The target was a YbaB/EbfC DNA-binding family protein from Rhodococcus.

Target sequence: MSASDQRVTEIVESVRTRLGALQDCVAALGVVSGTATSPDGLVRAEVDGNGALTGLWLAEALRGHHTRDVTASILATAHEAARVAAAERARLLGELRGALG

Starting antibody Fv: VH: EVQLQESGPSLVKPSQTLSLTCSVTGDSVTRQLLSWIRKFPGNKLEYMGYIDPFGTTYYHPSLKSRISITRDTSKNQHYLQLSSVTTEDTATYYCANLGFDYWGEGTLVTVSA VL: DIVLTQSPATLSVTPGDSVSLSCRASQSISSNLHWYQQKSHESPRLLIKYADELESGIPSRFSGSGSGTDFTLSINSVETEDFGMYFCQQIIRWPVTFGGGTKLEIK

Predicted starting complex, target first:
């Protein structure tokens, strides 16, 4: 086996290792989600990595609240879940950029 | 009835890390979610943050580089760590539940050389 | 963050006076505002929930009103045990924030 063949083998293995790390990051990006609970504990929301609402849970205690207060709480909680998901997505994109560099 | 109690050192040196524990006792409530609040000399309250049931933290923006809130649900304890403290971190530290109808007694932490 | 501005900073009154304390939010919080009393060397005490709901065990001389950005805590006929600090708090958005407080003191 020539020194040139050994050098090619080493380059191929290095590329395979970096591709594996990149594939792991891409897979993690595909399952990003975010969850949040309102400050009063009455609303819980879940979103996917694009910020789309995928879960919403409302406590029975909300029955005594005005509908505009419930609506404001739902919107604020969903927005917070989206912020959580966006922060995780940003972290993973930072890791991806590091692996490419 | 739920009871909350803060504990930790009353004196911390500048640049050190302040570490406090909030213990929950009383009825059969085993997974109480708690917030940390502090009161400065001069009577100003600052909400510091909390950790939700999913491990997601909510921190005051001015603190987010220095604060860590964690919990041990098996011990019914919540923990606050504040790194790189200065004399401006001197305050009475409280924990409170999500409804804010139960507050601990508070613990005064003084940061001085 | 939602900023809560309380006014006045200090209110000097004689027992028996009726007073109103103001809290203004930097953006609408609907009715998601709590009021607290804190006396010297005590923990904060919840007085009013969700702008106008009197907390159990709180005297009826306390009341709250307002929605959106402007909120008022009223004390009808102040008693000597009422002197101390009063704080508002919004509970709609993270991070939770408090007003700067109003000190109610004896004239």
């Amino acid at each position: 086996m020539s020194a040139s063949d050994q050098r090619v083998t080493e380059i191929v293995e290095s590329v395979r290792t970096r591709l594996g790390a990149l594939q792991d990051c891409v897979a993690a990006l595909g399952v990003v989600s975010g969850t949040a609970t309102s400050p009063d504990g009455l609303v819980r929301a879940e979103v996917d990595g694009n910020g789309a609402l995928t879960g919403l849970w409302l406590a029975e205690a909300l029955r005594g609240h005005h509908t505009r207060d419930v609506t404001a709480s739902i919107l604020a909680t969903a927005h917070e879940a989206a912020r959580v998901a966006a922060a995780e997505r940003a972290r993973l994109l930072g890791e991806l950029r590091g692996a490419l560099g | 009835e739920v009871q909350l109690q803060e504990s930790g050192p009353s004196l911390v040196k500048p640049s050190q890390t302040l570490s406090l524990t909030c213990s929950v006792t009383g009825d059969s409530v085993t997974r109480q979610l708690l917030s940390w609040i502090r009161k400065f000399p001069g009577n100003k309250l600052e909400y510091m943050g909390y950790i939700d049931p999913f491990g997601t933290t909510y921190y005051h923006p001015s603190l987010k580089s220095r604060i860590s809130i964690t919990r041990d649900t098996s011990k019914n304890q919540h923990y606050l760590q504040l790194s790189s403290v200065t004399t401006e971190d001197t305050a009475t530290y409280y924990c409170a539940n999500l409804g804010f109808d139960y507050w601990g007694e508070g613990t005064l932490v003084t940061v001085s050389a | 963050d939602i900023v809560l501005t309380q006014s006045p900073a200090t209110l000097s009154v004689t027992p028996g006076d009726s007073v109103s304390l103001s809290c203004r939010a930097s953006q609408s919080i609907s009715s998601n505002l709590h009021w607290y009393q804190q006396k010297s060397h005590e923990s904060p005490r919840l007085l009013i929930k969700y702008a106008d709901e009197l907390e159990s065990g709180i005297p009826s001389r306390f009341s709250g009103s307002g929605s959106g950005t402007d909120f008022t805590l009223s004390i009808n006929s102040v008693e000597t045990e009422d002197f101390g600090m009063y704080f508002c708090q919004q509970i709609i958005r993270w991070p939770v924030t408090f007003g700067g407080g109003t000190k109610l003191e004896i004239k």

All effects on binding were estimated from modeled structures, and none has been tested by experiment.

The first trial combined H:F54L + L:R93N (H: and L: mark the heavy and light chains, each numbered sequentially; target residues have no prefix). In the starting design, which served as the reference, H:F54 in CDR-H2 lay against R44, and L:R93 in CDR-L3 against A76. Predicted binding was essentially unchanged, and the reference was kept. The leucine reached both T35 and R44, while the asparagine only grazed P39 and A76, suggesting that neither original side chain was indispensable.

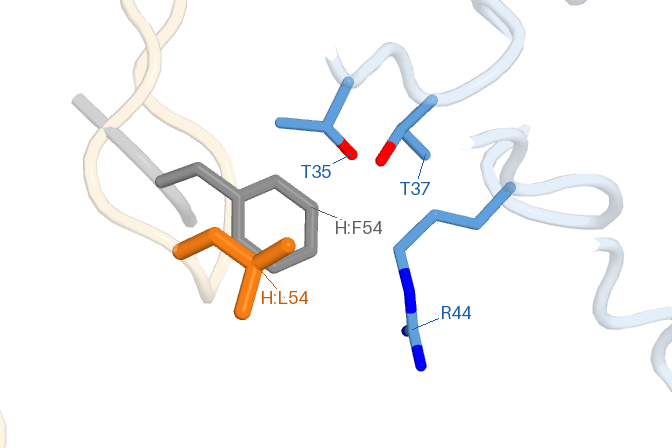
H:F54L beside T35, T37 and R44, with the old side chain in gray, the new one in orange and target residues in blue. These views use one predicted model apiece and draw its polar contacts as dashes; only those that persist from model to model count as bonds in the text.

The second trial, L:S30D, altered a CDR-L1 serine that rested against D69. This replacement was predicted to impair binding and was dropped. The variant could not be placed reliably on the target, but repulsion between the new carboxylate and D69 was a plausible cause.

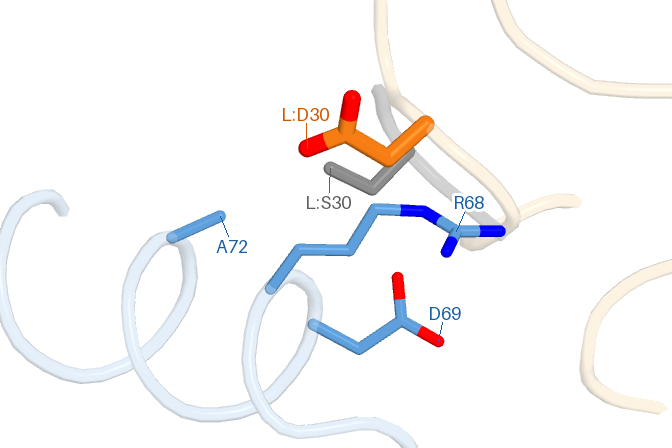
L:S30D, overlaid on the reference pose, near R68, D69 and A72.

In the third trial, H:D52E + H:Y58F changed two CDR-H2 residues: the aspartate lightly touched the strand at T35, A36 and T37, and the tyrosine contacted A36 and E80. The calculation disfavored the pair, which was not retained. No dependable pose emerged, so the cost of a longer acid could not be separated from that of losing the tyrosine hydroxyl.

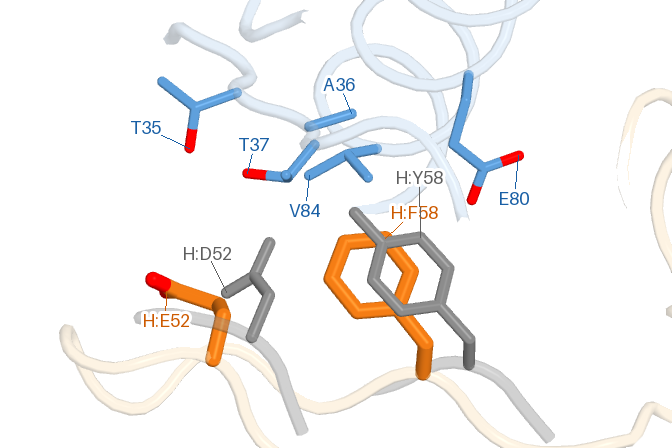
H:D52E + H:Y58F, overlaid on the reference pose, with T35, A36, T37, E80 and V84.

The fourth trial, L:Y50F, removed the hydroxyl from a CDR-L2 tyrosine that hydrogen-bonded to D40 and lay against D40 and H65. The variant was predicted to bind more weakly and was set aside. Its placement was uncertain, but because phenylalanine preserved the ring, the result pointed to the value of the hydrogen bond to D40.

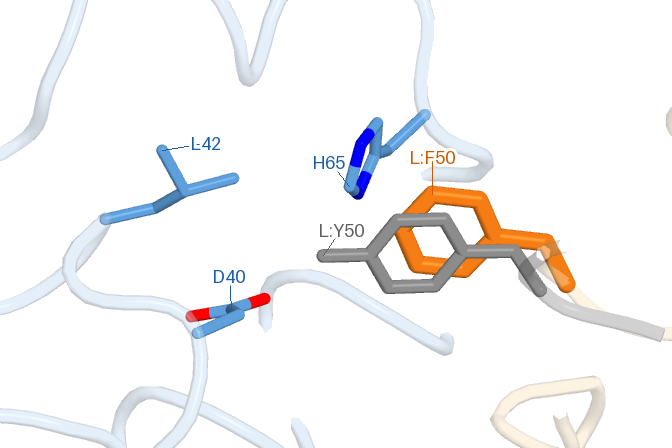
L:Y50F, overlaid on the reference pose, beside D40, L42 and H65.

The fifth trial, H:Y58W + L:Y50F, repeated that replacement beside D40 and H65 while enlarging the ring that met A36 and E80. The predicted effect was negative, and the reference stood. No new contacts could be assigned with confidence. Since L:Y50F had been disfavored alone, little could be inferred about the tryptophan.

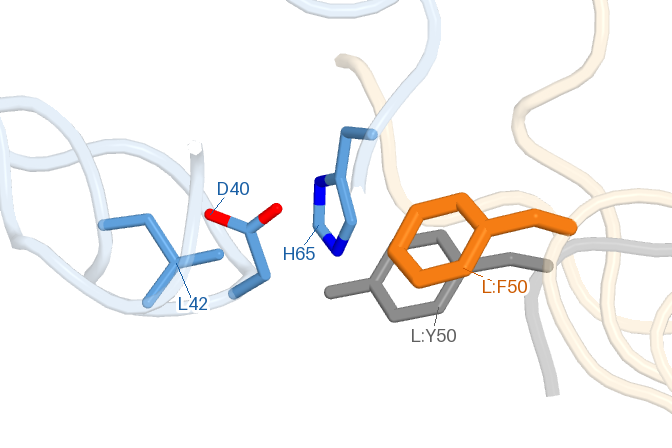
L:Y50F with target residues D40, L42 and H65.

In the sixth trial, H:T56I exchanged a CDR-H2 threonine touching V84 for a nonpolar residue with similar branching. The variant was predicted to bind about as well as the reference and did not displace it. The isoleucine contacted T35 instead of V84, apparently an even trade.

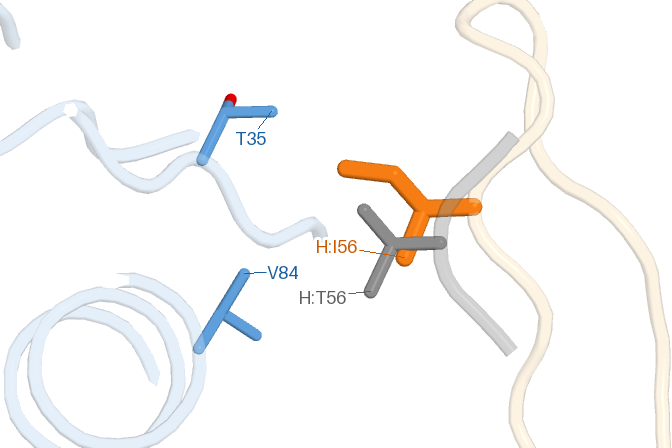
H:T56I with T35 and V84.

The seventh trial introduced L:I91L + L:W94L in CDR-L3. L:I91 only brushed P39 and D40, whereas L:W94 hydrogen-bonded to the T37 backbone and pressed against P39 and E80. Predicted to bind worse, the variant was discarded. Its pose was unresolved. Leucine offers neither the indole NH nor the broad face of tryptophan, making L:W94L the likelier cause, although it was not tested alone.

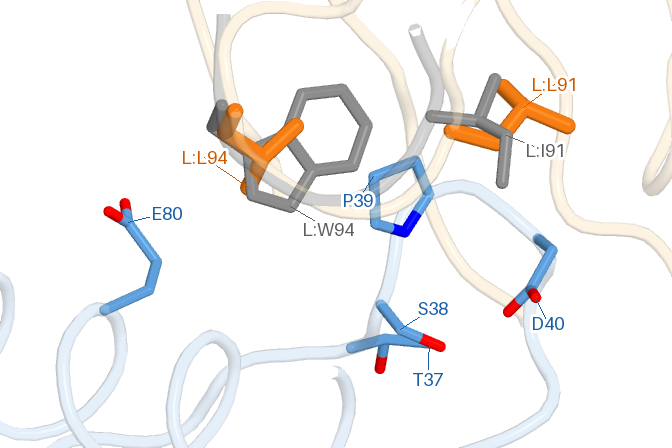
L:I91L + L:W94L near T37, S38, P39, D40 and E80.

The eighth trial, H:D52F + L:Y50H, replaced the aspartate skirting T35 to T37 and the tyrosine engaging D40 and H65. Together they were predicted to impair binding, and neither was kept. The model gave no trustworthy arrangement. Histidine may have been too short to reach D40, or phenylalanine too bulky beside the strand.

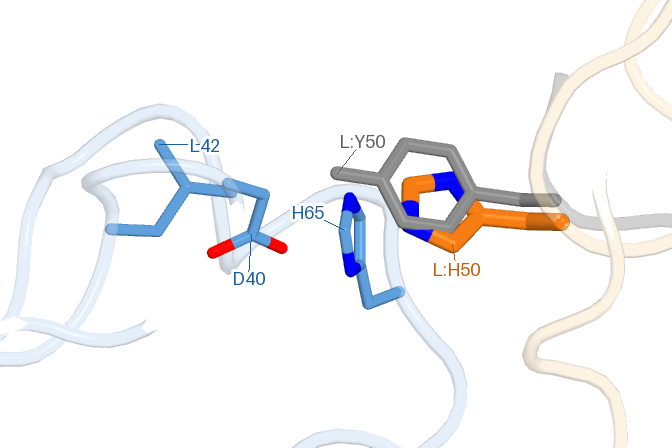
L:Y50H, overlaid on the reference pose, beside D40, L42 and H65.

In the ninth trial, H:L98H + L:Y50A changed the same tyrosine along with a CDR-H3 leucine in marginal contact with P39, D40 and G41. The combination was disfavored by the calculation and was not carried forward. Although no reliable complex was obtained, alanine lacked both the ring and the hydroxyl that had met D40, which could have accounted for the result regardless of the histidine.

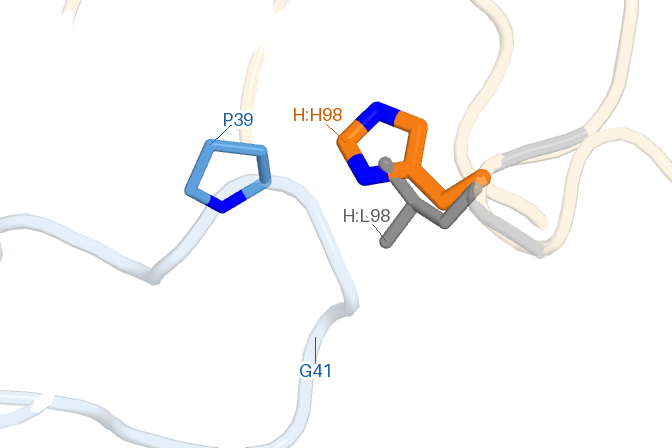
H:L98H, overlaid on the reference pose, near P39 and G41.

The tenth trial was L:I92P + L:V96L. In CDR-L3, L:I92 covered the helical residues A72, S73 and A76, and L:V96 sat against P39. Weaker binding was predicted, so the reference remained. The new contacts were uncertain; proline may have distorted the loop, or the larger leucine may have crowded P39.

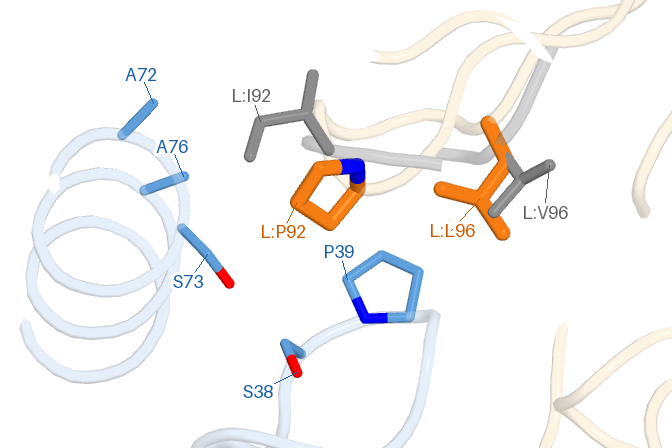
L:I92P + L:V96L, overlaid on the reference pose, with S38, P39, A72, S73 and A76.

The eleventh trial, L:I92L, moved the branch point of the side chain facing A72, S73 and A76. This variant was predicted to bind far more tightly and became the reference. The leucine contacted A72 and A76 and acquired no new partner, so the contacts alone did not explain the gain. Its shape may have better suited the shallow nonpolar surface formed by these alanines, one helical turn apart.

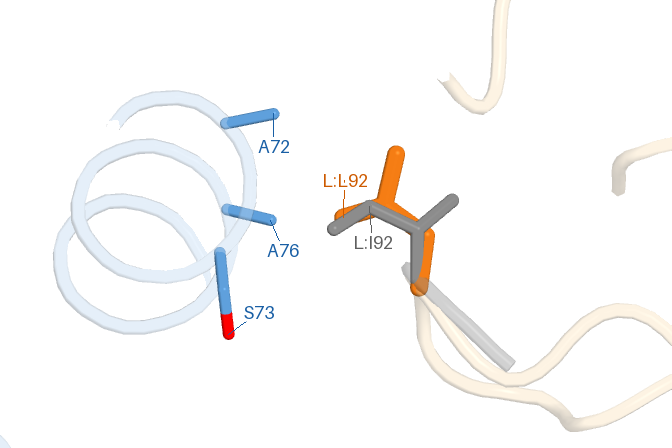
L:I92L beside A72, S73 and A76.

The twelfth trial added H:T56S + L:N32Y to this reference, in which H:T56 only grazed T35 and L:N32, in CDR-L1, scarcely reached D69. The pair was predicted to improve binding, and both replacements were carried forward. The serine had no persistent target contact, whereas the tyrosine hydrogen-bonded to the D69 backbone and lay along D69 and S73. Its longer reach to the helix was the likelier source of the gain, though the two effects were not separated.

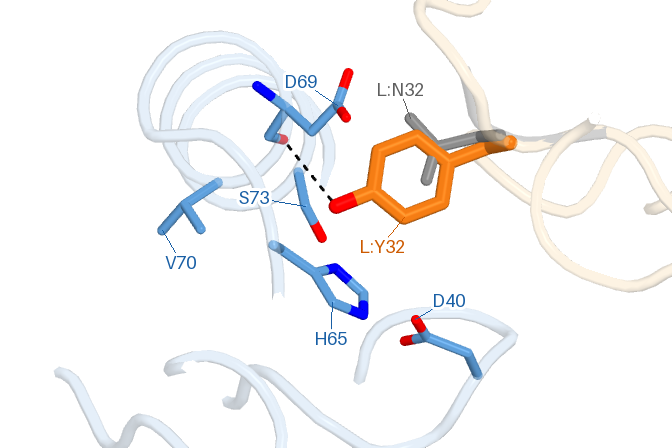
L:N32Y with D40, H65, D69, V70 and S73.

In the thirteenth trial, H:Q32I + L:R93A replaced a CDR-H1 glutamine that had no lasting target contact and the arginine lying against A76. The predicted effect was positive, and the variant became the reference. The isoleucine likewise made no stable contact, and the alanine only skimmed P39 and A76, leaving the gain unexplained by contacts. An indirect effect on either loop was possible, but removing the arginine had brought no net benefit in the first trial, and neither replacement could be credited alone.

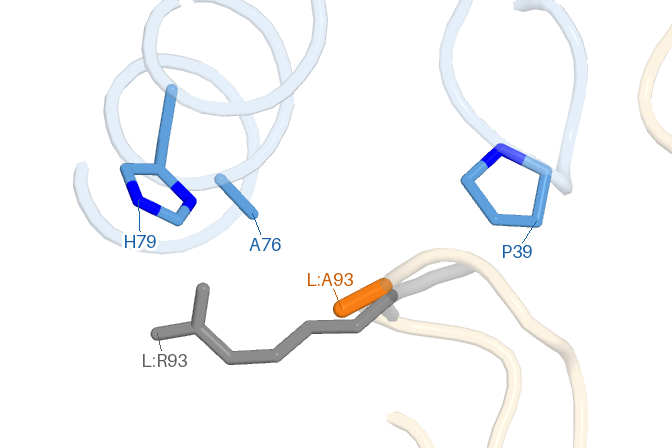
L:R93A near P39, A76 and H79.

The fourteenth trial was H:S56T + L:S31Y. H:S56 now lightly touched T35, while L:S31 in CDR-L1 hydrogen-bonded to D69 through both its backbone and its side chain. The variant was predicted to bind far worse and was rejected. The threonine kept the faint T35 contact, but the tyrosine leaned on D69 without the serine's hydrogen bonds. Elsewhere, L:Y50 gained packing against D40, H:D52 lost a hydrogen bond to T37, and H:Y58 lost its contact with A36 and its bond to the T37 backbone. Position H:56 had tolerated change before, so the bulky L:Y31 was the likelier cause, perhaps by shifting the whole Fv.

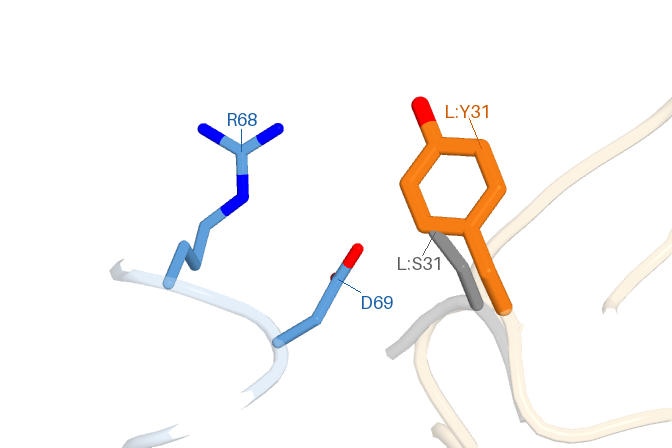
L:S31Y beside R68 and D69.

The fifteenth trial, L:S31D + L:L92A, altered the serine bonded to D69 and the leucine that, in this reference, covered A72, S73 and A76. The calculation strongly disfavored the pair, and the reference was retained. No pose could be trusted, but the aspartate may have been repelled by D69, and alanine was probably too small to cover the helix.

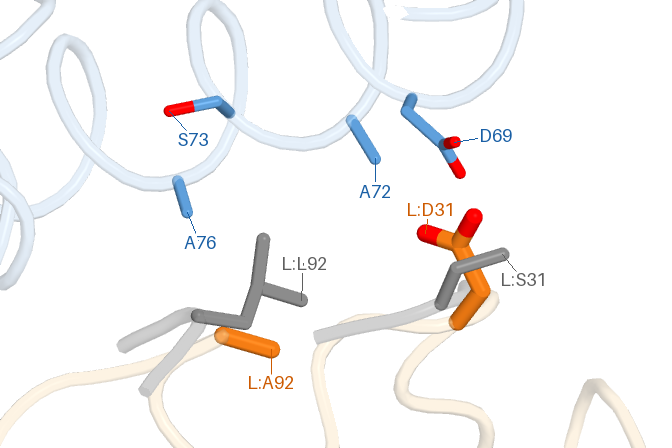
L:S31D + L:L92A, overlaid on the reference pose, with D69, A72, S73 and A76.

In the sixteenth trial, H:D52Y replaced the aspartate that by then rested against T37 and hydrogen-bonded to it. The replacement was predicted to impair binding severely and was not kept. The complex was poorly defined. A short polar residue seemed to fit best against this strand, consistent with the earlier pairs containing glutamate or phenylalanine here.

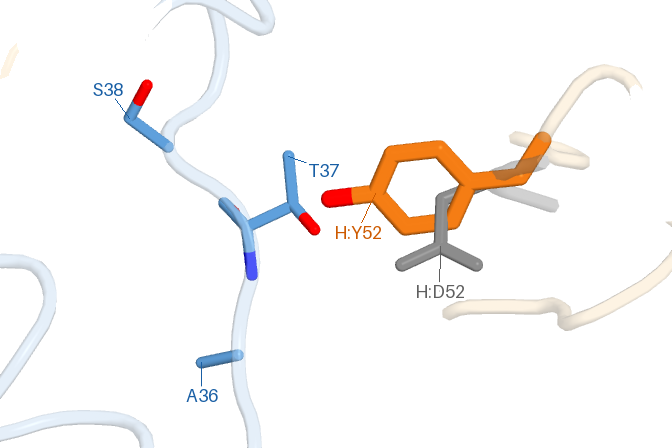
H:D52Y, overlaid on the reference pose, near A36, T37 and S38.

The seventeenth trial combined H:Y58T + L:L92F. The tyrosine lay over A36 and T37 and bonded to the T37 backbone, while the leucine met A72, S73 and A76. Much weaker binding was predicted, leaving the reference in place. The threonine made no sustained contact, the phenylalanine touched A72 and A76, and L:S31 lost its backbone hydrogen bond to D69. Both the lost hold on the strand and displacement by the larger ring at the helix may have contributed.

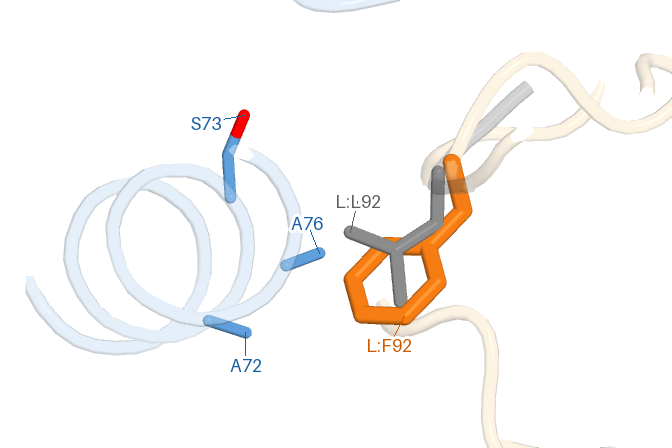
L:L92F beside A72, S73 and A76.

The best design overall was that of the thirteenth trial, carrying H:Q32I + H:T56S + L:N32Y + L:I92L + L:R93A. It was predicted to bind far better than the starting Fv, and its interface was modeled with confidence.

Final sequence: VH: EVQLQESGPSLVKPSQTLSLTCSVTGDSVTRILLSWIRKFPGNKLEYMGYIDPFGSTYYHPSLKSRISITRDTSKNQHYLQLSSVTTEDTATYYCANLGFDYWGEGTLVTVSA VL: DIVLTQSPATLSVTPGDSVSLSCRASQSISSYLHWYQQKSHESPRLLIKYADELESGIPSRFSGSGSGTDFTLSINSVETEDFGMYFCQQILAWPVTFGGGTKLEIK

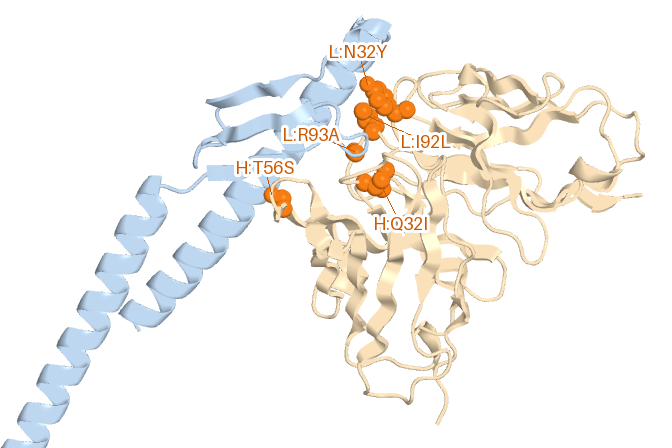
The final complex, with the target in pale blue, the binder in pale orange and side chains that differ from the start as orange spheres.

Taken together, the predictions favored a binder that engaged the target's helix, loop and strand at once. On the helix, the clearest preference was for leucine at L:92 over A72 and A76. Around D69, they favored neutral hydrogen-bonding residues: small serines at L:30 and L:31 and, with less certainty, tyrosine at L:32. At the loop, tyrosine at L:50 supplied a hydroxyl for D40, supported by the nonpolar H:L98, while L:W94 and L:V96 covered P39. Along the strand, the favored design held T37 through a short aspartate at H:52 and the hydrogen-bonding aromatics H:Y58 and L:W94, with H:F54 against R44. The evidence for H:58, H:98, L:94 and L:96 came only from paired replacements, and H:54, H:56 and L:93 appeared comparatively permissive. The calculations disfavored variants that placed an acid beside D69, removed the L:50 hydroxyl or enlarged H:52. In combination with other replacements, they also disfavored a bulky residue at L:31 and proline, alanine or phenylalanine at L:92.